Nanobody design against Cas2

The target is the CRISPR-associated endonuclease Cas2 from an unclassified Candidatus Nitrotoga, possibly one domain of it. The site consists mostly of β-strands, with a few loop residues.

Target sequence: MHGFWIIAYDIADNRRRVRVDRVLKNYAVRVQESVFEGWISHSRLRQLKRELHAEMDTVHDHIRLYALCHWCEGAIKSQGKGRRAEDVDYYIF

Starting nanobody: QVQLVETGGGLVQPGGSLRLSCTASGFTVSGYVMTWYRQAPGKQRELVAVISSLMGRTNYTDSVRGRFTISRDNTKNMVYLQMNSLKPEDTAVYYCNVLLSSSWGQGTQVTVSS

Here is the predicted structure of the unmutated complex.
């Protein structure tokens, strides 16, 4: 099952930001300086989250994923900002 | 200079409709993820609707899904929020913005009251 995702980040450290950008380019297309969009399967989204976690500093960095597809409703069900086990903030519409 | 101006708010009875407009200058709305937020008195600003840059895909917070529609008109460089079946809990100041921007306009007041 595929969903359309917006991925937005707030990463102050230049080296970590460059590494996060490189990960995101494998899954999505940059539309703003710190915002990517892409059509991502459920399994590739799980892989993306693992790769992002490997590059980010969970204390200082924030990455938010926004689901914009009705087909991904069952994957992430919470509304608003929240923290999950992967240390990445999630937004679900 | 980048500017977003919200208009179209007003007083409306429950069950009524309003169409909010967001006029952008200094940038092209189609190149950005555009959003509507709202803020009721004493509450935090909350995301209401989003429209993606690449494919114009949309989503909504649960409380407005099926009642509100975000859209954009690239020829006029505008973003809209069509609000139908309005409820008193929709009373708030509504803001449009670019995703991740901390620069807010004045917003437009929507009041739903009998």
């Amino acid at each position: 099952m595929h969903g359309f995702w917006i991925i937005a980040y707030d990463i102050a450290d230049n080296r970590r930001r460059v590494r996060v950008d490189r990960v995101l380019k494998n899954y999505a297309v940059r539309v703003q300086e710190s915002v990517f969009e892409g059509w991502i399967s459920h399994s590739r989204l799980r892989q993306l989250k693992r790769e992002l976690h490997a590059e980010m500093d969970t204390v200082h960095d924030h990455i938010r994923l926004y689901a914009l597809c009705h087909w991904c409703e069952g994957a992430i069900k919470s509304q608003g900002k929240g923290r999950r086990a992967e240390d990445v903030d999630y937004y679900i519409f | 200079q980048v500017q977003l101006v919200e208009t179209g708010g007003g007083l409306v009875q429950p069950g009524g409709s309003l169409r909010l407009s967001c006029t952008a200058s200094g940038f092209t709305v189609s190149g950005y993820v555009m959003t509507w937020y709202r803020q009721a008195p004493g509450k935090q600003r909350e995301l209401v609707a989003v429209i993606s840059s690449l494919m114009g895909r949309t989503n909504y917070t649960d409380s407005v899904r099926g009642r509100f529609t975000i859209s954009r008109d690239n020829t006029k460089n505008m973003v809209y929020l069509q609000m139908n079946s309005l409820k008193p809990e929709d009373t708030a100041v509504y803001y449009c913005n670019v995703l991740l921007s901390s620069s807010w306009g004045q917003g437009t007041q929507v009041t739903v009251s009998s």

All structures and binding effects here are computed, and none is measured. Numbering is sequential along each chain, with no antibody scheme. Each trial mutates the binder and is compared with the working design, the best so far.

1. Problem: What does V50I do in CDR2? Solution: It is favored by the calculation and enters the working design. Valine touches only target Leu68, while isoleucine also reaches Ile6 and Tyr66. The extra carbon probably fills space on this hydrophobic patch.

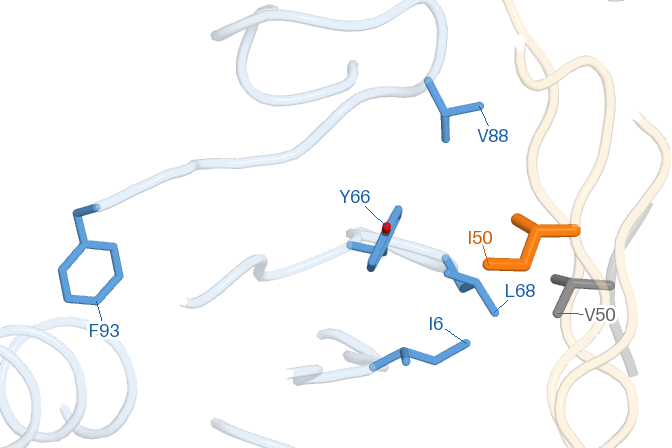
V50I among target Ile6, Tyr66 and Leu68, with the old side chain gray, the new one orange and target residues blue. Dashes in these pictures mark polar contacts in a single prediction; only those that persist from model to model count as bonds in the text.

2. Problem: How does S52N fare in CDR2? Solution: It is predicted to be very harmful and is dropped. Serine rests against target Phe4. Asparagine adds contact with Leu68 and a hydrogen bond to Glu37, but the pose shifts and binder Ile50 loses target Tyr66 and Leu68, suggesting crowding.

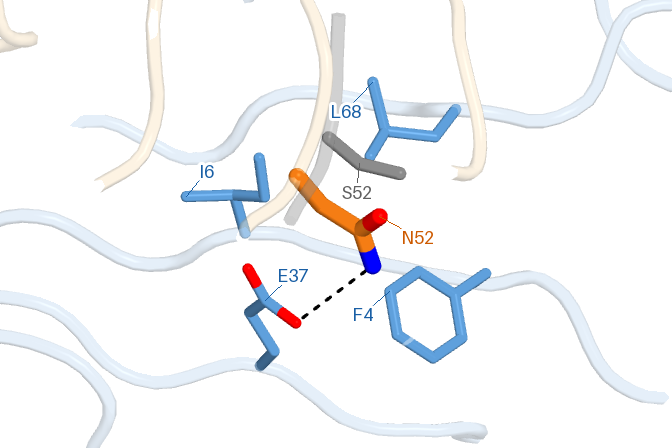
S52N with target Phe4, Glu37 and Leu68.

3. Problem: What follows from V33Y in CDR1 together with L100I in CDR3? Solution: The calculation strongly disfavors the pair, which is discarded. Binder Val33 normally touches target Ile6 and makes a backbone hydrogen bond to Gln32, while binder Leu100 meets target Ala8, Ser34 and Val35. The variant cannot be placed reliably, and this trial cannot separate the two mutations.

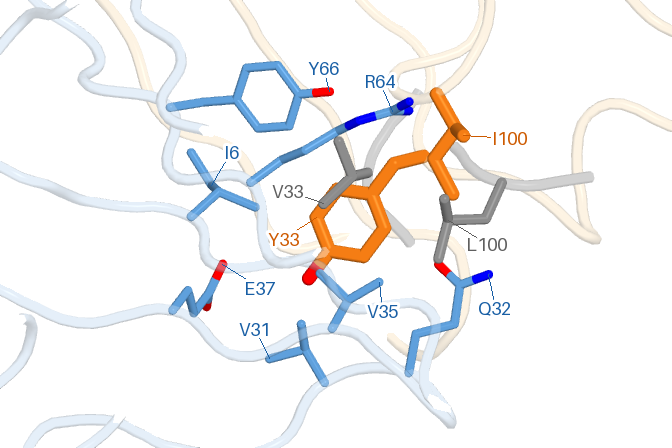
V33Y and L100I with target Ile6, Gln32 and Val35.

4. Problem: What about S53A in CDR2 together with L100Q? Solution: The pair is computed to be favorable, and both are carried forward. Alanine keeps serine's contact with target Val31 and its backbone hydrogen bond to Glu37. Glutamine retains leucine's packing against target Ala8 and Val35, gives up that against Ser34, and hydrogen-bonds to the Tyr9 backbone. That bond may help, but neither mutation is tested alone.

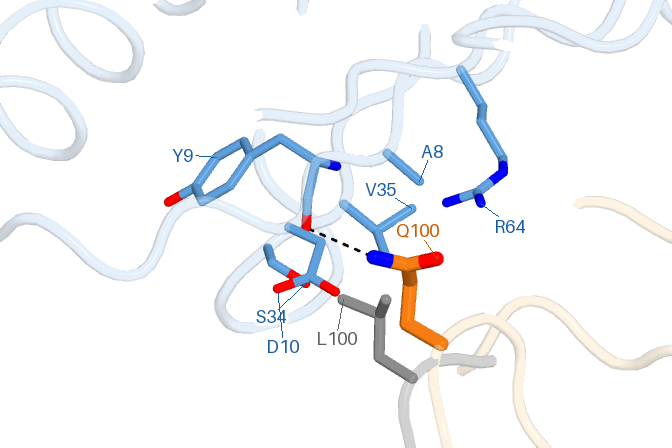
L100Q with target Ala8, Tyr9, Ser34 and Val35.

5. Problem: What is the effect of N59G in CDR2? Solution: It is predicted to be advantageous and joins the working design. Asparagine hydrogen-bonds to the backbone of target Ala67 and Phe93 and lies against Leu68 and Phe93, whereas glycine only grazes the latter two. The contacts do not explain the gain, though glycine's backbone freedom might.

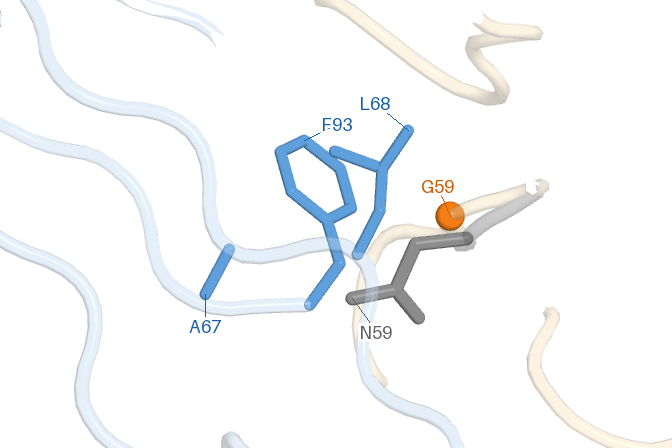
N59G with target Ala67, Leu68 and Phe93.

6. Problem: How does R57W fare in CDR2? Solution: It is predicted to be tolerated, with no clear gain, so arginine stays. Both side chains lie against target Phe4 and Trp39. Tryptophan also reaches Leu68 and His70, but the added surface apparently contributes little.

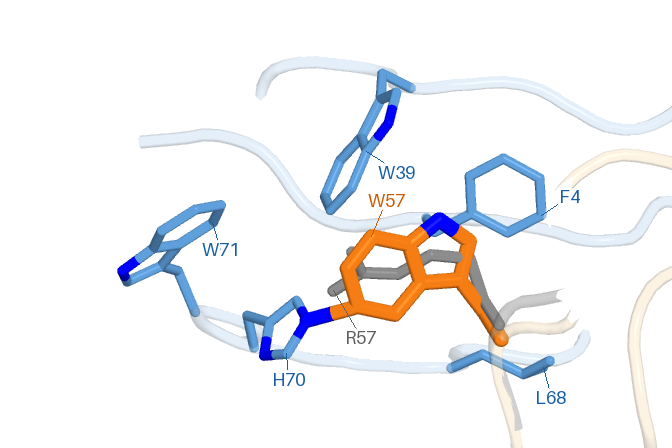
R57W with target Phe4, Trp39, Leu68 and His70.

7. Problem: What does I50P do? Solution: The calculation strongly disfavors it, and isoleucine remains. Proline keeps target Leu68 and gains Phe93 but loses Ile6 and Tyr66. Its ring probably covers the patch poorly, and it may also strain the binder's backbone.

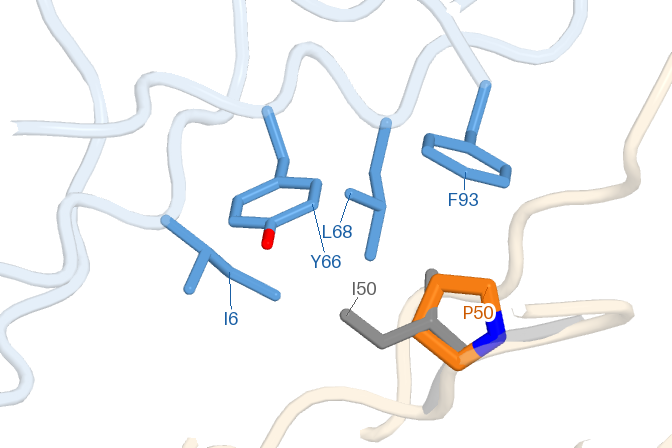
I50P with target Ile6, Tyr66, Leu68 and Phe93.

8. Problem: What does V33Y do alone? Solution: It is predicted to be severely damaging and is rejected. No dependable binding mode emerges, perhaps because the ring cannot fit where valine meets target Ile6. This mutation could account for trial 3, leaving the effect of L100I unknown.

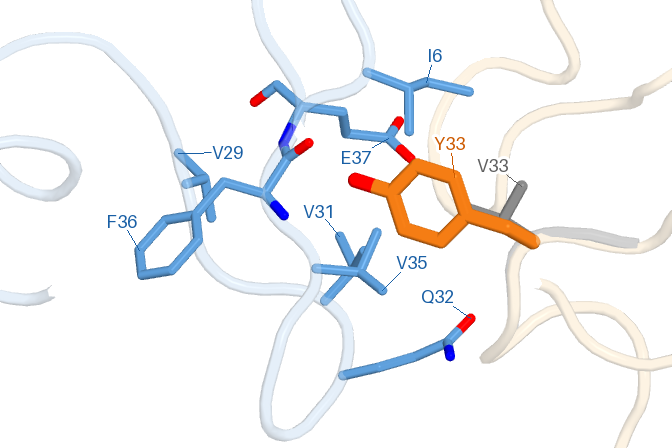
V33Y laid onto the earlier design's pose, with target Ile6, Gln32 and Val35.

9. Problem: What is the effect of R57T? Solution: It is predicted to be harmless but no improvement, and arginine is retained. Threonine keeps target Phe4 and trades Trp39 for Leu68. Three very different residues perform alike, so this position seems permissive.

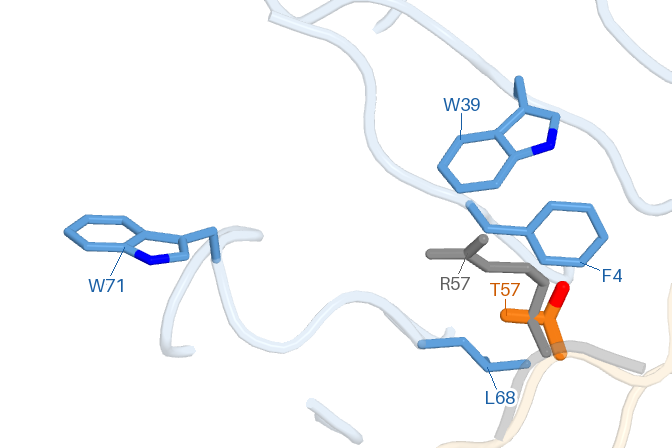
R57T with target Phe4, Trp39 and Leu68.

10. Problem: How does A53N fare? Solution: It is computed to be unfavorable, so alanine stays. The contact with target Val31 and the backbone bond to Glu37 persist. However, binder Leu54 loses target Val29, and binder Gln100 loses a hydrogen bond to target Ser34 present in the working design. The larger side chain may nudge the binder out of place.

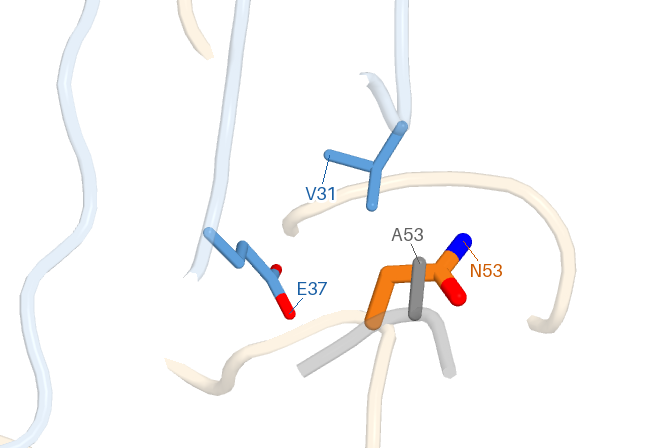
A53N with target Val31 and Glu37.

11. Problem: What follows from S52L? Solution: The mutation is predicted to be very harmful and is set aside. Leucine extends beyond serine's partner, target Phe4, to Ile6, Glu37 and Leu68. Meanwhile binder Val33 loses target Ile6, binder Ile50 loses target Tyr66, and the bond from binder Gln100 to target Ser34 disappears. Bulk here seems to wedge the surfaces apart.

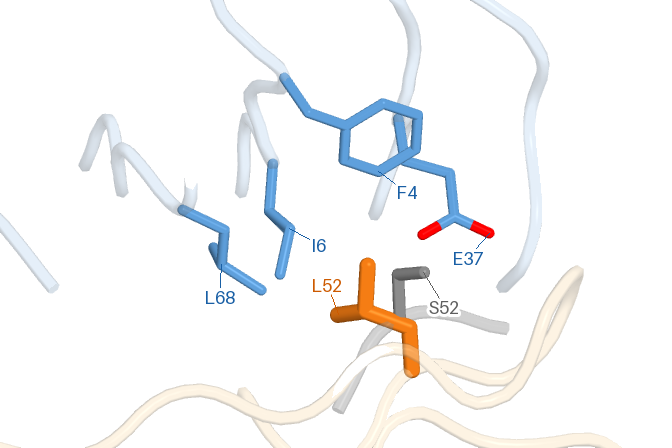
S52L with target Phe4, Ile6, Glu37 and Leu68.

12. Problem: What does G59R do? Solution: It is disfavored by the calculation, and glycine remains. Where glycine makes only glancing contact, arginine packs against target Leu68 and hydrogen-bonds to the Ala67 backbone. As with asparagine, these interactions apparently do not repay the cost of replacing glycine.

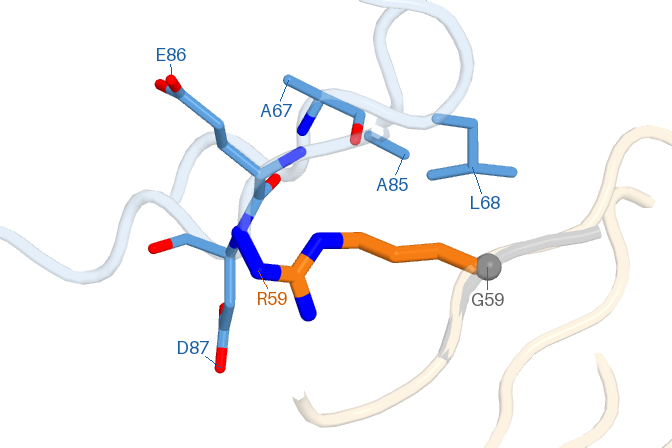
G59R, with the old binder laid onto the new pose, near target Ala67 and Leu68.

13. Problem: What about I50T together with L54F, both in CDR2? Solution: The pair is computed to be highly unfavorable and is dropped. The variant has no trustworthy pose. Threonine brings a hydroxyl to isoleucine's hydrophobic patch, while phenylalanine enlarges a leucine that touches target Val29, Val31 and Glu37 and bonds to Glu37 through its backbone. Either mutation, or both, could be responsible.

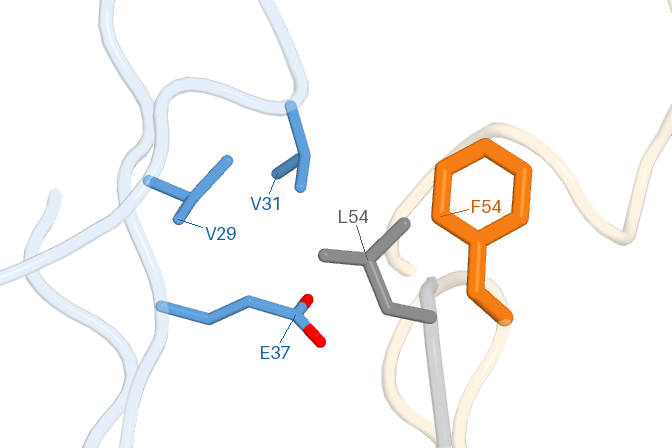
L54F laid onto the earlier design's pose, with target Val29, Val31 and Glu37.

14. Problem: How does S52T fare? Solution: The calculation disfavors it, though less than asparagine or leucine, and serine stays. Threonine adds target Ile6, Glu37 and Leu68 to the Phe4 contact, but binder Gln100 again loses its bond to target Ser34. Even one extra methyl group appears too much.

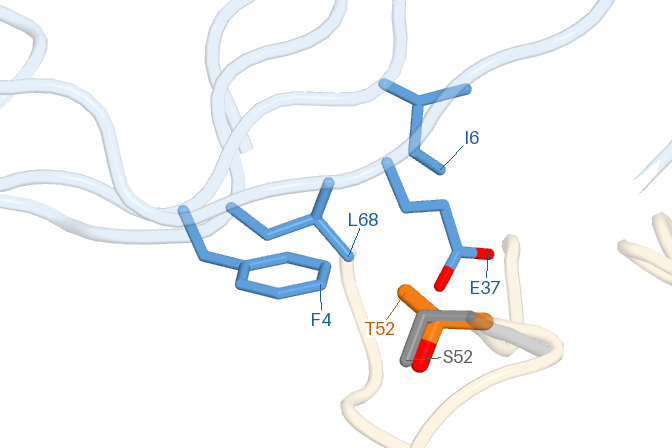
S52T with target Phe4, Ile6, Glu37 and Leu68.

15. Problem: What is the effect of G59S? Solution: It is predicted to be severely damaging and is not kept. The model cannot settle on a placement near target Leu68 and Phe93. Serine fares worse than the larger arginine, so size alone is no explanation, and glycine's backbone freedom remains a possibility.

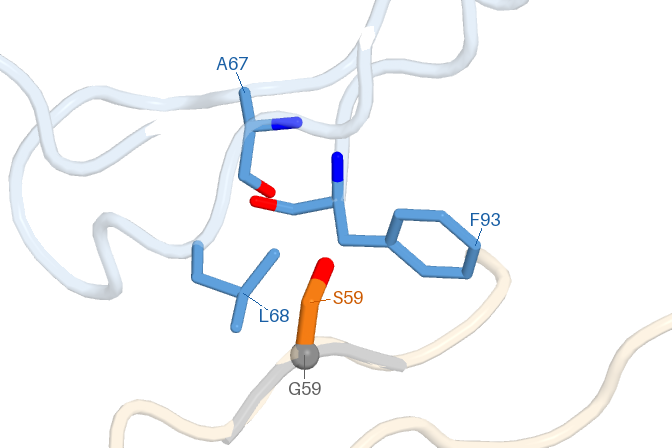
G59S laid onto the earlier design's pose, with target Ala67, Leu68 and Phe93.

16. Problem: What follows from V33L? Solution: The calculation strongly disfavors it, so valine remains. Leucine keeps the contact with target Ile6 and the backbone bond to Gln32, and adds Val35, but binder Ile50 loses target Tyr66. Together with the tyrosine result, this suggests little spare room.

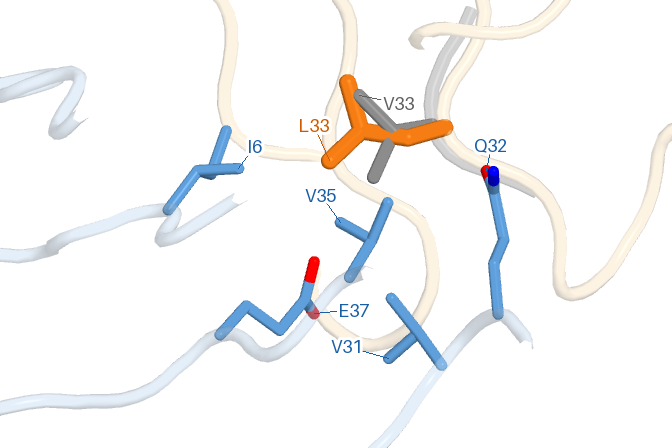
V33L with target Ile6, Gln32 and Val35.

17. Problem: What does S52R do? Solution: It is computed to be highly unfavorable and is rejected. No reliable complex is found. A long, charged side chain presumably cannot fit where serine meets target Phe4, even with acidic Glu37 nearby.

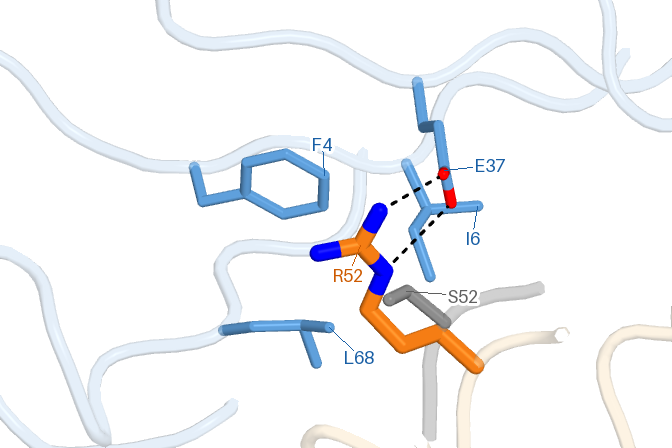
S52R with target Phe4, Ile6, Glu37 and Leu68.

The best design overall comes from trial 5 and carries V50I, S53A, N59G and L100Q. The calculation strongly favors it over the start and models its interface with confidence.

Final nanobody: QVQLVETGGGLVQPGGSLRLSCTASGFTVSGYVMTWYRQAPGKQRELVAIISALMGRTGYTDSVRGRFTISRDNTKNMVYLQMNSLKPEDTAVYYCNVLQSSSWGQGTQVTVSS

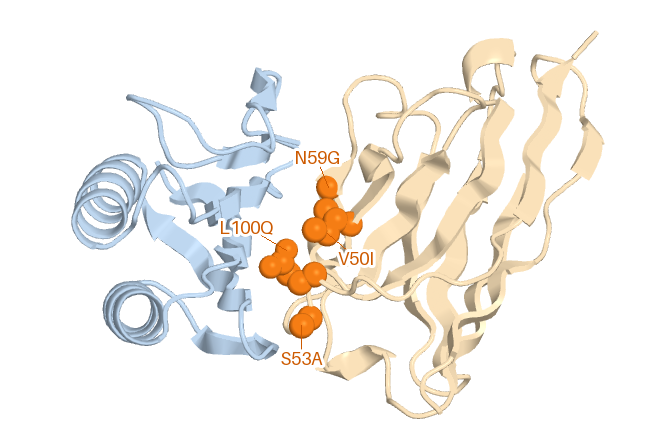
The final complex, with the target pale blue, the binder pale orange and side chains that differ from the start as orange spheres.

Against this target, the predictions favor close-fitting hydrophobic side chains: binder Ile50 across target Ile6, Tyr66 and Leu68, and binder Val33 against target Ile6. They favor serine at binder position 52, alanine over asparagine at 53, and glycine at 59. Binder Gln100, introduced along with Ala53, supplies an amide for the target's Tyr9 backbone and Ser34. Position 57 accepts arginine, tryptophan or threonine.

The modelled interface also rests on backbone hydrogen bonds, from binder Val33 and Leu99 to target Gln32 and from binder Ala53 and Leu54 to target Glu37. Binder framework residues Leu47 and Arg65 meet target Phe93.

The predictions argue against proline at binder position 50, larger side chains at 33 and 52, and replacing glycine at 59. Here, a mutation that gains contacts locally often costs others elsewhere.